Designing a minibinder for a bacterial 2Fe-2S ferredoxin domain

The target is a bacterial protein with a 2Fe-2S ferredoxin-type domain. Its binding site combines a cysteine-bearing loop, an acidic helix with the loop that follows it, and the end of the chain.

Target sequence: MSRLTIVSVDGAAVDLDVADGMSVMKAAVNNRVRGIVGECGGGMQCSTCHVYVDEANTIALPPISEDEEEMLEATAAPRTAHSRLSCQLRCSAATDGLLVHAPATQF

Starting binder, a helical design of 70 residues: GEEERRKEKRAFLATLRNILRKFKEAKDDPEGRRRYRRVARRLGRFNADVLADPEMRRRFDEAMRIIENQ

The binder's first helix lies against target residues C46, S47, E73 to A76, and F107. Its second helix faces the target's acidic D67, E70 and E73 and reaches M44 and Q45. All structures and outcomes here are computed predictions, and real binding may differ. Each variant is made from, and compared with, the best design so far, called the reference.

The first variant combines E8->D, K22->L and L43->A, and is expected to weaken binding. Binder K22 had hydrogen-bonded to the backbone of target E73 and T75, which a leucine side chain cannot do, while binder E8 and L43 only grazed the target. The variant has no reliable predicted placement, and the blame cannot be divided among its edits.

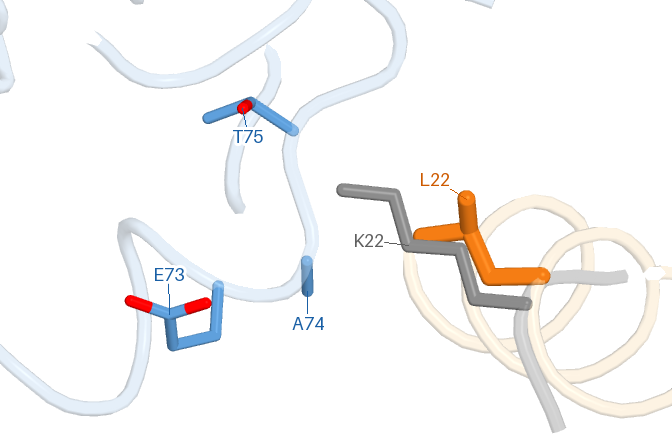
K22->L beside target E73, A74 and T75, with the old side chain gray, the new one orange and target residues blue. These views use one predicted model apiece and draw its polar contacts as dashes; the description keeps to bonds found in a majority of the models.

What K7->R does to predicted binding is essentially nothing. The lysine, in the first helix, only brushes target E39, and arginine keeps the same charge while brushing V29 and E39. The starting design remains the reference.

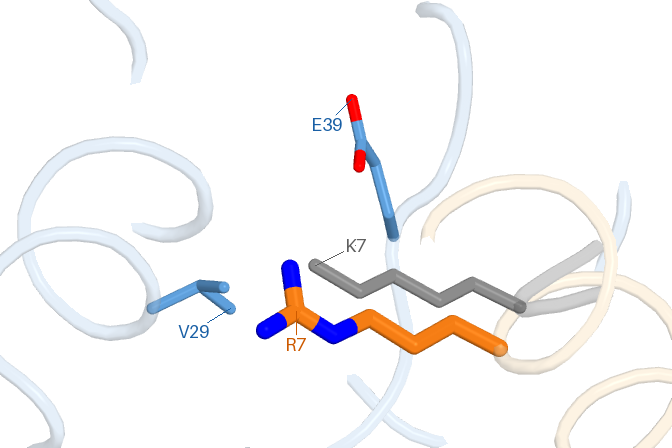
K7->R near target V29 and E39.

With A14->Y, T15->N and N18->V, predicted binding deteriorates. In the reference's first helix, A14 rests on target F107, T15 on C46 and N18 on A76. T15 and N18 also hydrogen-bond to the target backbone at S47 and A74, respectively. The edits may spoil this close fit, though no dependable complex emerges to show how.

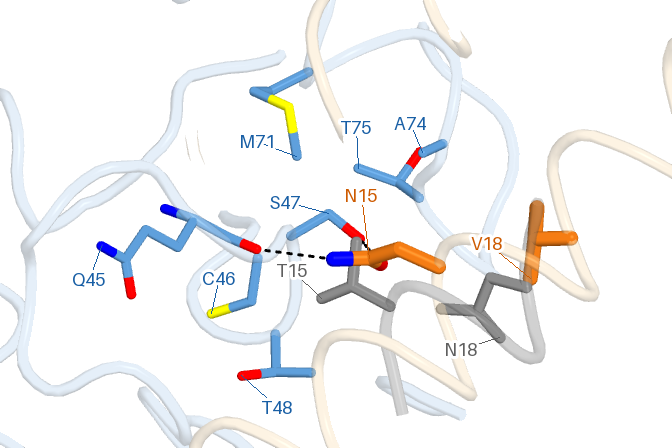
T15->N and N18->V with target C46, S47, A74 and T75.

The expectation for E8->L is stronger binding. The glutamate, in the first helix, lay at the edge of target E39, whereas leucine packs against C40. Removing a negative charge near another and adding nonpolar contact could both help. Elsewhere, binder K22 trades its backbone bond with target E73 for contact with A74. This variant becomes the reference.

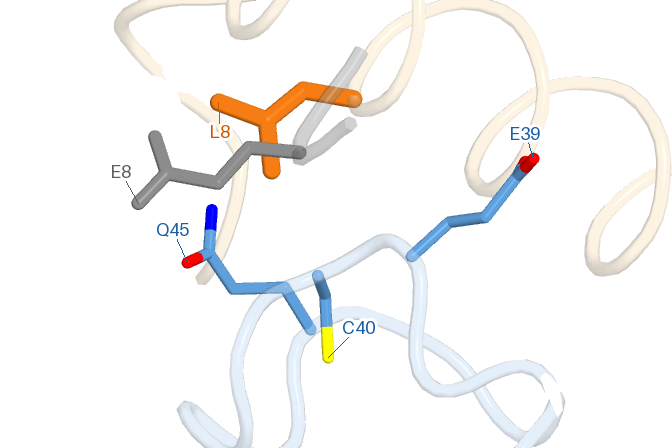
E8->L beside target E39, C40 and Q45.

The R38->Y variant reduces predicted binding relative to this reference. Binder R38, in the second helix, only skims target E70 here, so its contacts hardly explain the result. Losing a positive charge opposite the acidic helix may matter, but the variant cannot be placed with confidence.

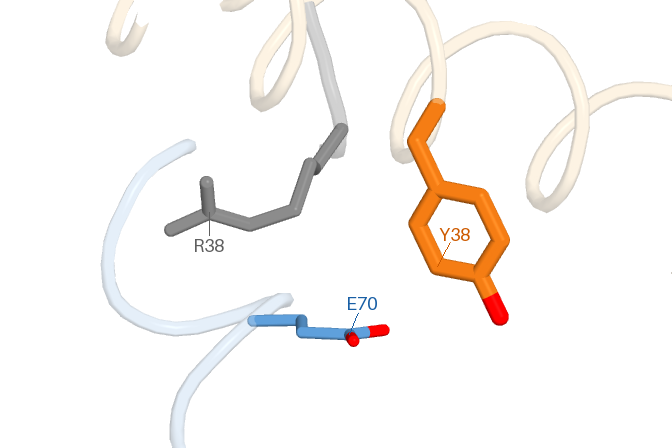
R38->Y opposite target E70.

With F46->A, predicted binding holds steady. At the end of the second helix, alanine gives up the ring's contact with target D67, packs against Q45 and keeps the bond from its own backbone to Q45. The ring apparently contributes little, and the edit is not carried forward.

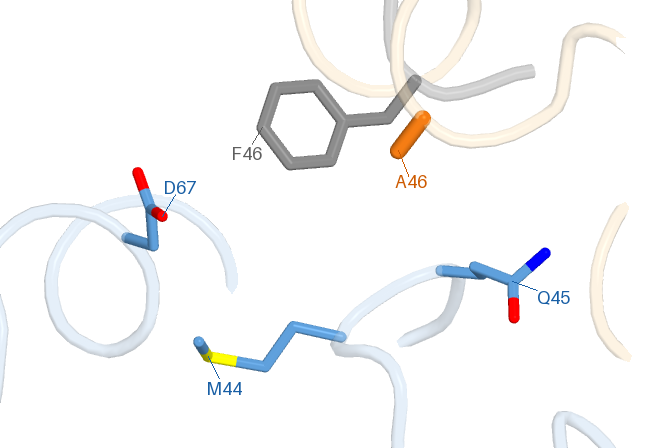
F46->A near target M44, Q45 and D67.

A11->G is expected to strengthen binding greatly. Alanine in the first helix pressed against target E39 and C46, which glycine scarcely reaches. Binder N18 gains contact with target T75, and binder K22 recovers its bond to the E73 backbone while leaving A74. Glycine usually destabilizes a helix, but here losing a methyl group may let the helix settle better against the target. The edit is kept.

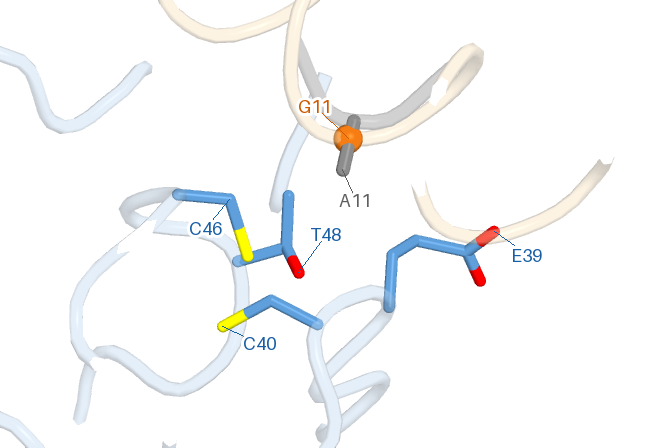
A11->G with target E39, C40, C46 and T48.

What A40->G, R42->L and F46->R do together is improve predicted binding. Position 40 makes no lasting target contact either way. Binder L42 gives up arginine's salt bridge to target D67 but lies against D67, E70 and M71. Binder R46 takes over that bridge, packs against target M44 and Q45, and hydrogen-bonds to the backbone of G43 and M44. The charge seems better placed at 46, although no edit is tested alone. All three enter the reference.

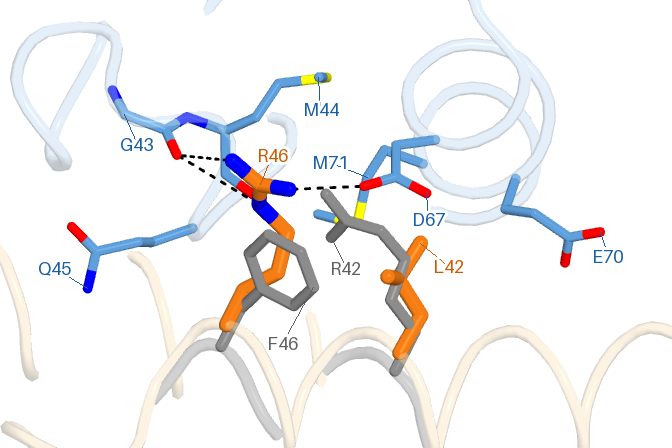
F46->R and R42->L with target G43, M44, Q45, D67, E70 and M71.

With L8->Y, predicted binding deteriorates sharply. Tyrosine still meets target C40 and adds packing and a backbone-to-backbone bond with E39. Farther away, however, binder R21, R46 and N47 lose hydrogen bonds to target A76, M44 and Q45, respectively. The larger ring may shift the whole binder, so that a local gain costs more elsewhere.

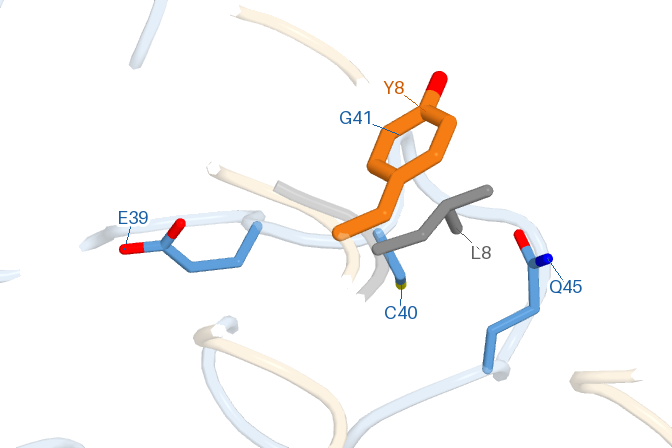
L8->Y beside target E39, C40, G41 and Q45.

The expectation for Y36->R, L43->F and V50->T is much weaker binding. Binder R36 gains a salt bridge to target E73 and F43 packs against M71, while position 50 loses its faint contact with Q45. Meanwhile binder L42 loses target D67 and M71, and binder N47 loses a hydrogen bond to Q45. The phenylalanine may crowd its neighbor, but the other edits could share the blame.

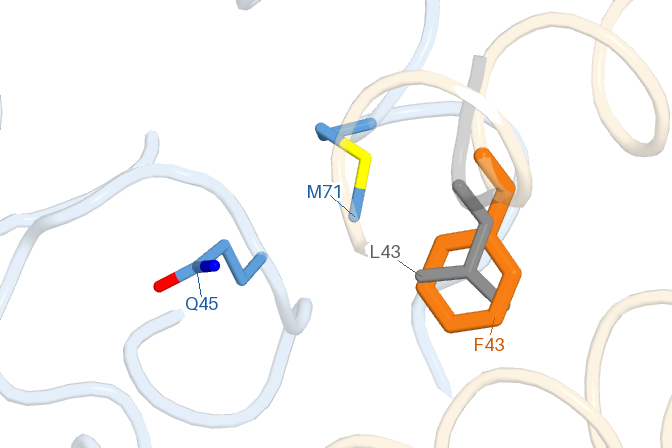
L43->F near target Q45 and M71.

The variant with F12->Q, R38->A and L42->V greatly reduces predicted binding. Binder F12 only grazed target Q45 and C46, but R38 forms a salt bridge with E70 in this reference, and L42 covers the acidic helix. Shortening both plausibly undermines the second helix's hold, though the new contacts cannot be reliably modelled.

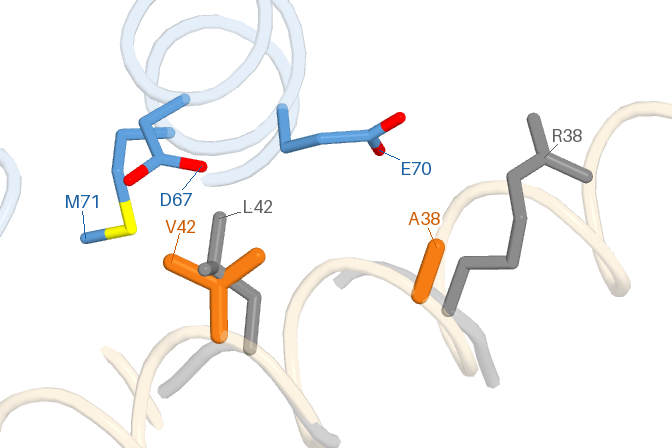
L42->V and R38->A opposite target D67, E70 and M71.

With R59->I, predicted binding stays about level. This position in the fourth helix has no consistent contact with the target before or after the edit, and the reference keeps its arginine.

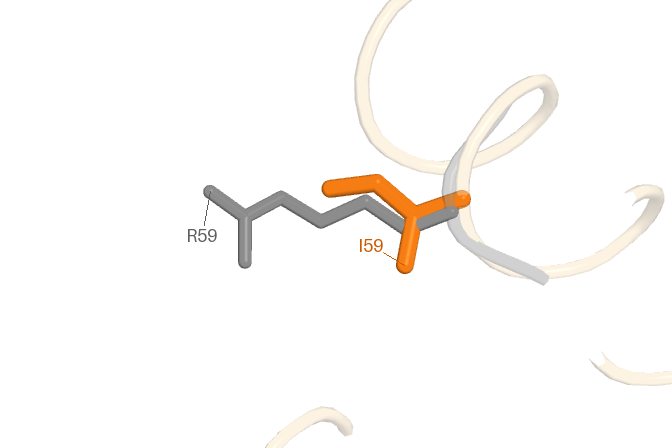
R59->I, with no target residue near enough to draw.

L8->R, L42->R and R46->L are expected to weaken binding greatly. Binder R8 still meets target C40, R42 forms salt bridges with D67 and E70, and R35 gains one with E73. Yet L46 loses arginine's bonds to target G43, M44 and D67, and binder N47 and D49 lose hydrogen bonds to Q45. New salt bridges apparently do not make up for a looser hold on the cysteine-bearing loop.

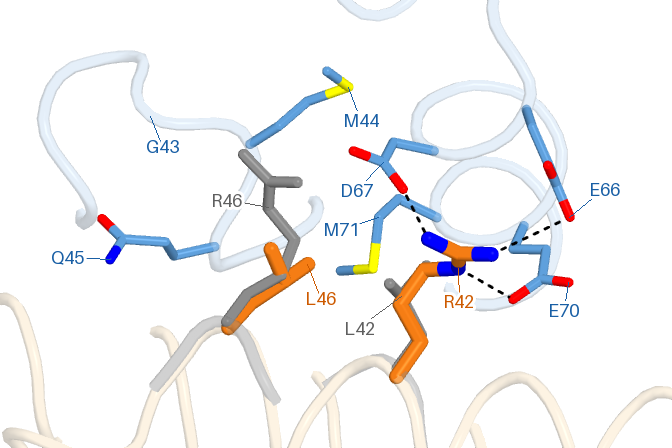
R46->L and L42->R with target G43, M44, Q45, D67 and E70.

What T15->Y, Y36->H and R38->K do to predicted binding is reduce it steeply. Binder T15 fits against target C46 and hydrogen-bonds to the S47 backbone, Y36 only skims E73, and R38 pairs with E70. Lysine preserves the charge, whereas tyrosine may be too bulky for threonine's place. That remains an inference, since the edits come together and the resulting complex is too uncertain to inspect.

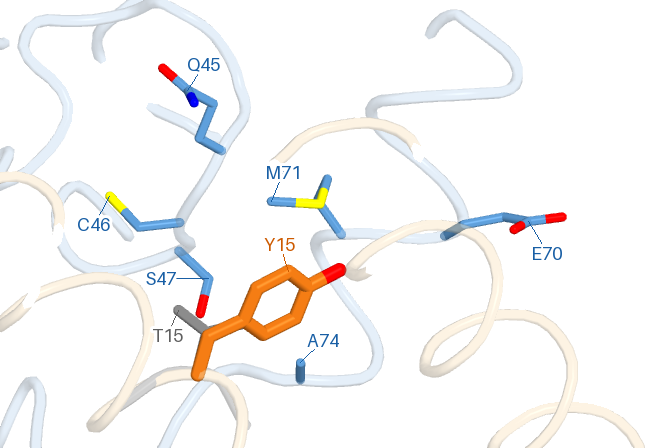
T15->Y with target Q45, C46, S47, E70, M71 and A74.

With K27->R, Y36->L and V39->A, predicted binding improves. Position 27 sits in a loop and makes no persistent contact with the target. Binder L36 packs against target E73, which tyrosine only brushed, while binder A39 draws back from E70. Binder T15 and K22 gain hydrogen bonds to target S47 and T75, and R35 gains a salt bridge to E73. In exchange, binder R38 loses its bridge to E70, and R46 and D49 lose bonds to target M44 and Q45. Smaller side chains may seat the second helix better, but the credit belongs to the set, which is carried forward.

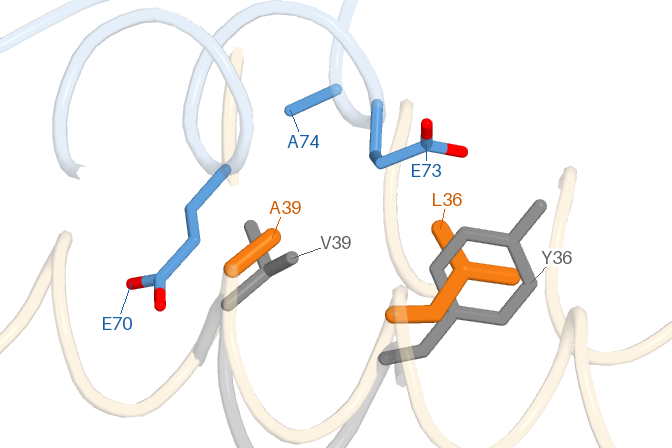
V39->A and Y36->L opposite target E70, E73 and A74.

The expectation for K7->R, L42->R and R46->E is weaker binding. Binder position 7 still only grazes target E39, and R42 keeps leucine's contacts while adding salt bridges to D67 and E70. Binder E46, however, loses arginine's hold on target G43, M44 and D67, and binder T15 and N47 lose hydrogen bonds to S47 and Q45. Again, arginine at 42 seems a poor substitute for arginine at 46.

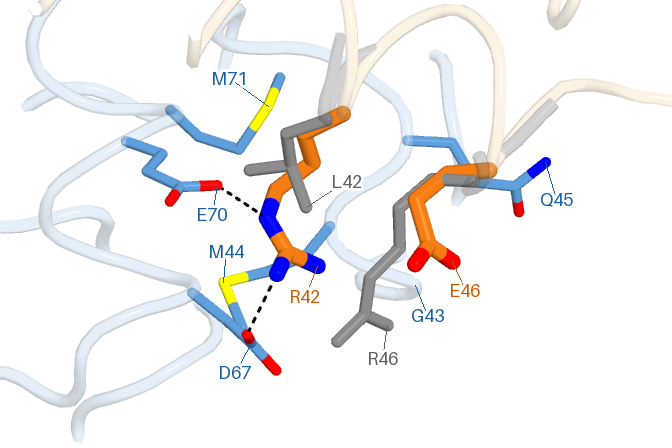
L42->R and R46->E with target G43, M44, Q45, D67, E70 and M71.

What A39->F does to predicted binding is reduce it greatly. The alanine, in the second helix, lies just within reach of target E70, E73 and A74. Such light contact need not mean spare room, and a phenyl ring may wedge the two proteins apart. No trustworthy placement is found for this variant.

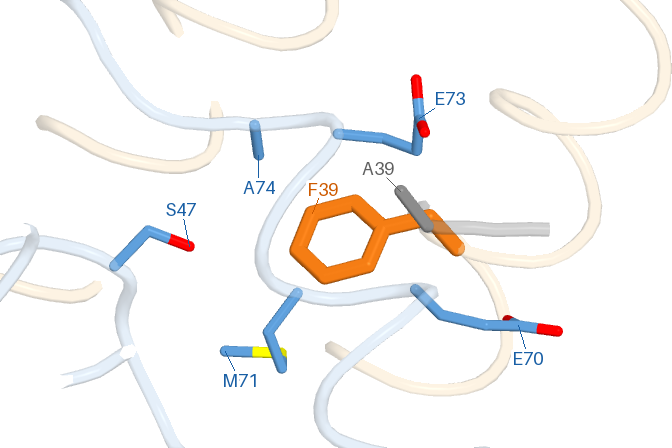
A39->F opposite target E70, M71, E73 and A74.

With R35->E, predicted binding deteriorates. Arginine in the binder's second helix lies against target E73 and forms a salt bridge with it. Glutamate keeps the contact but sets one negative charge beside another, so attraction probably gives way to repulsion.

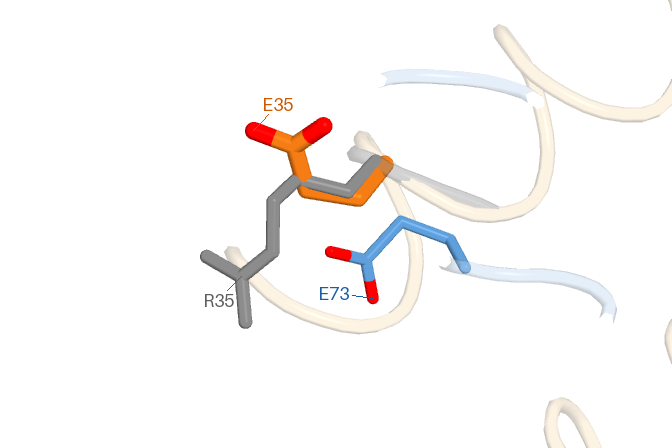
R35->E beside target E73.

K22->I, L36->I and L42->F are expected to leave binding about unchanged. Binder I22 exchanges lysine's hydrogen bonds for packing against target A74, I36 withdraws from E73, and F42 adds M44 to leucine's contacts. Binder N18 and R21 gain hydrogen bonds to target S47 and T75, while binder T15 leaves C46 and R45 loses its salt bridge to E70. Gains and losses appear to cancel, and the edits are not kept.

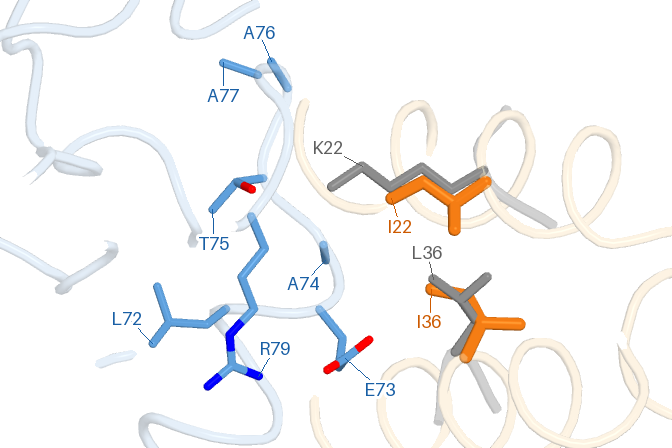
K22->I and L36->I with target E73, A74, T75 and A77.

The best design overall carries E8->L, A11->G, K27->R, Y36->L, V39->A, A40->G, R42->L and F46->R. It is predicted to bind far better than the starting design, with a confidently modelled interface.

Final binder: GEEERRKLKRGFLATLRNILRKFKEARDDPEGRRRLRRAGRLLGRRNADVLADPEMRRRFDEAMRIIENQ

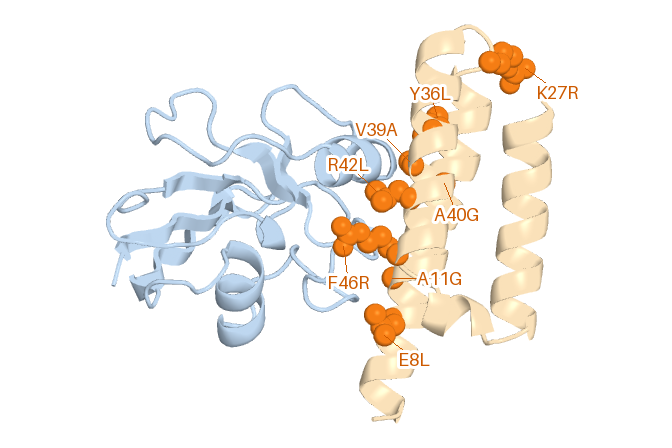
The final complex, with the target pale blue, the binder pale orange and side chains that differ from the start as orange spheres.

Along the binder's first helix, the predictions favor a close fit: leucine at 8 against target C40, glycine at 11 beside E39 and C46, and alanine at 14 on F107. The compact polar side chains of binder T15 and N18 bond to the target backbone. Binder K22 does too, though a nonpolar residue there can be tolerated alongside other edits.

Along the second helix, they favor positive charge in particular places. Arginine at 35 meets target E73, arginines at 38 and 45 face E70, and arginine at 46 links D67 to the cysteine-bearing loop, where binder N47 holds target Q45. Between the charges, nonpolar side chains such as leucine suit 36 and 42, with a small one at 39. The predictions argue against an aromatic ring at 8 or 39, a negative charge at 35, and moving the arginine from 46 back to 42.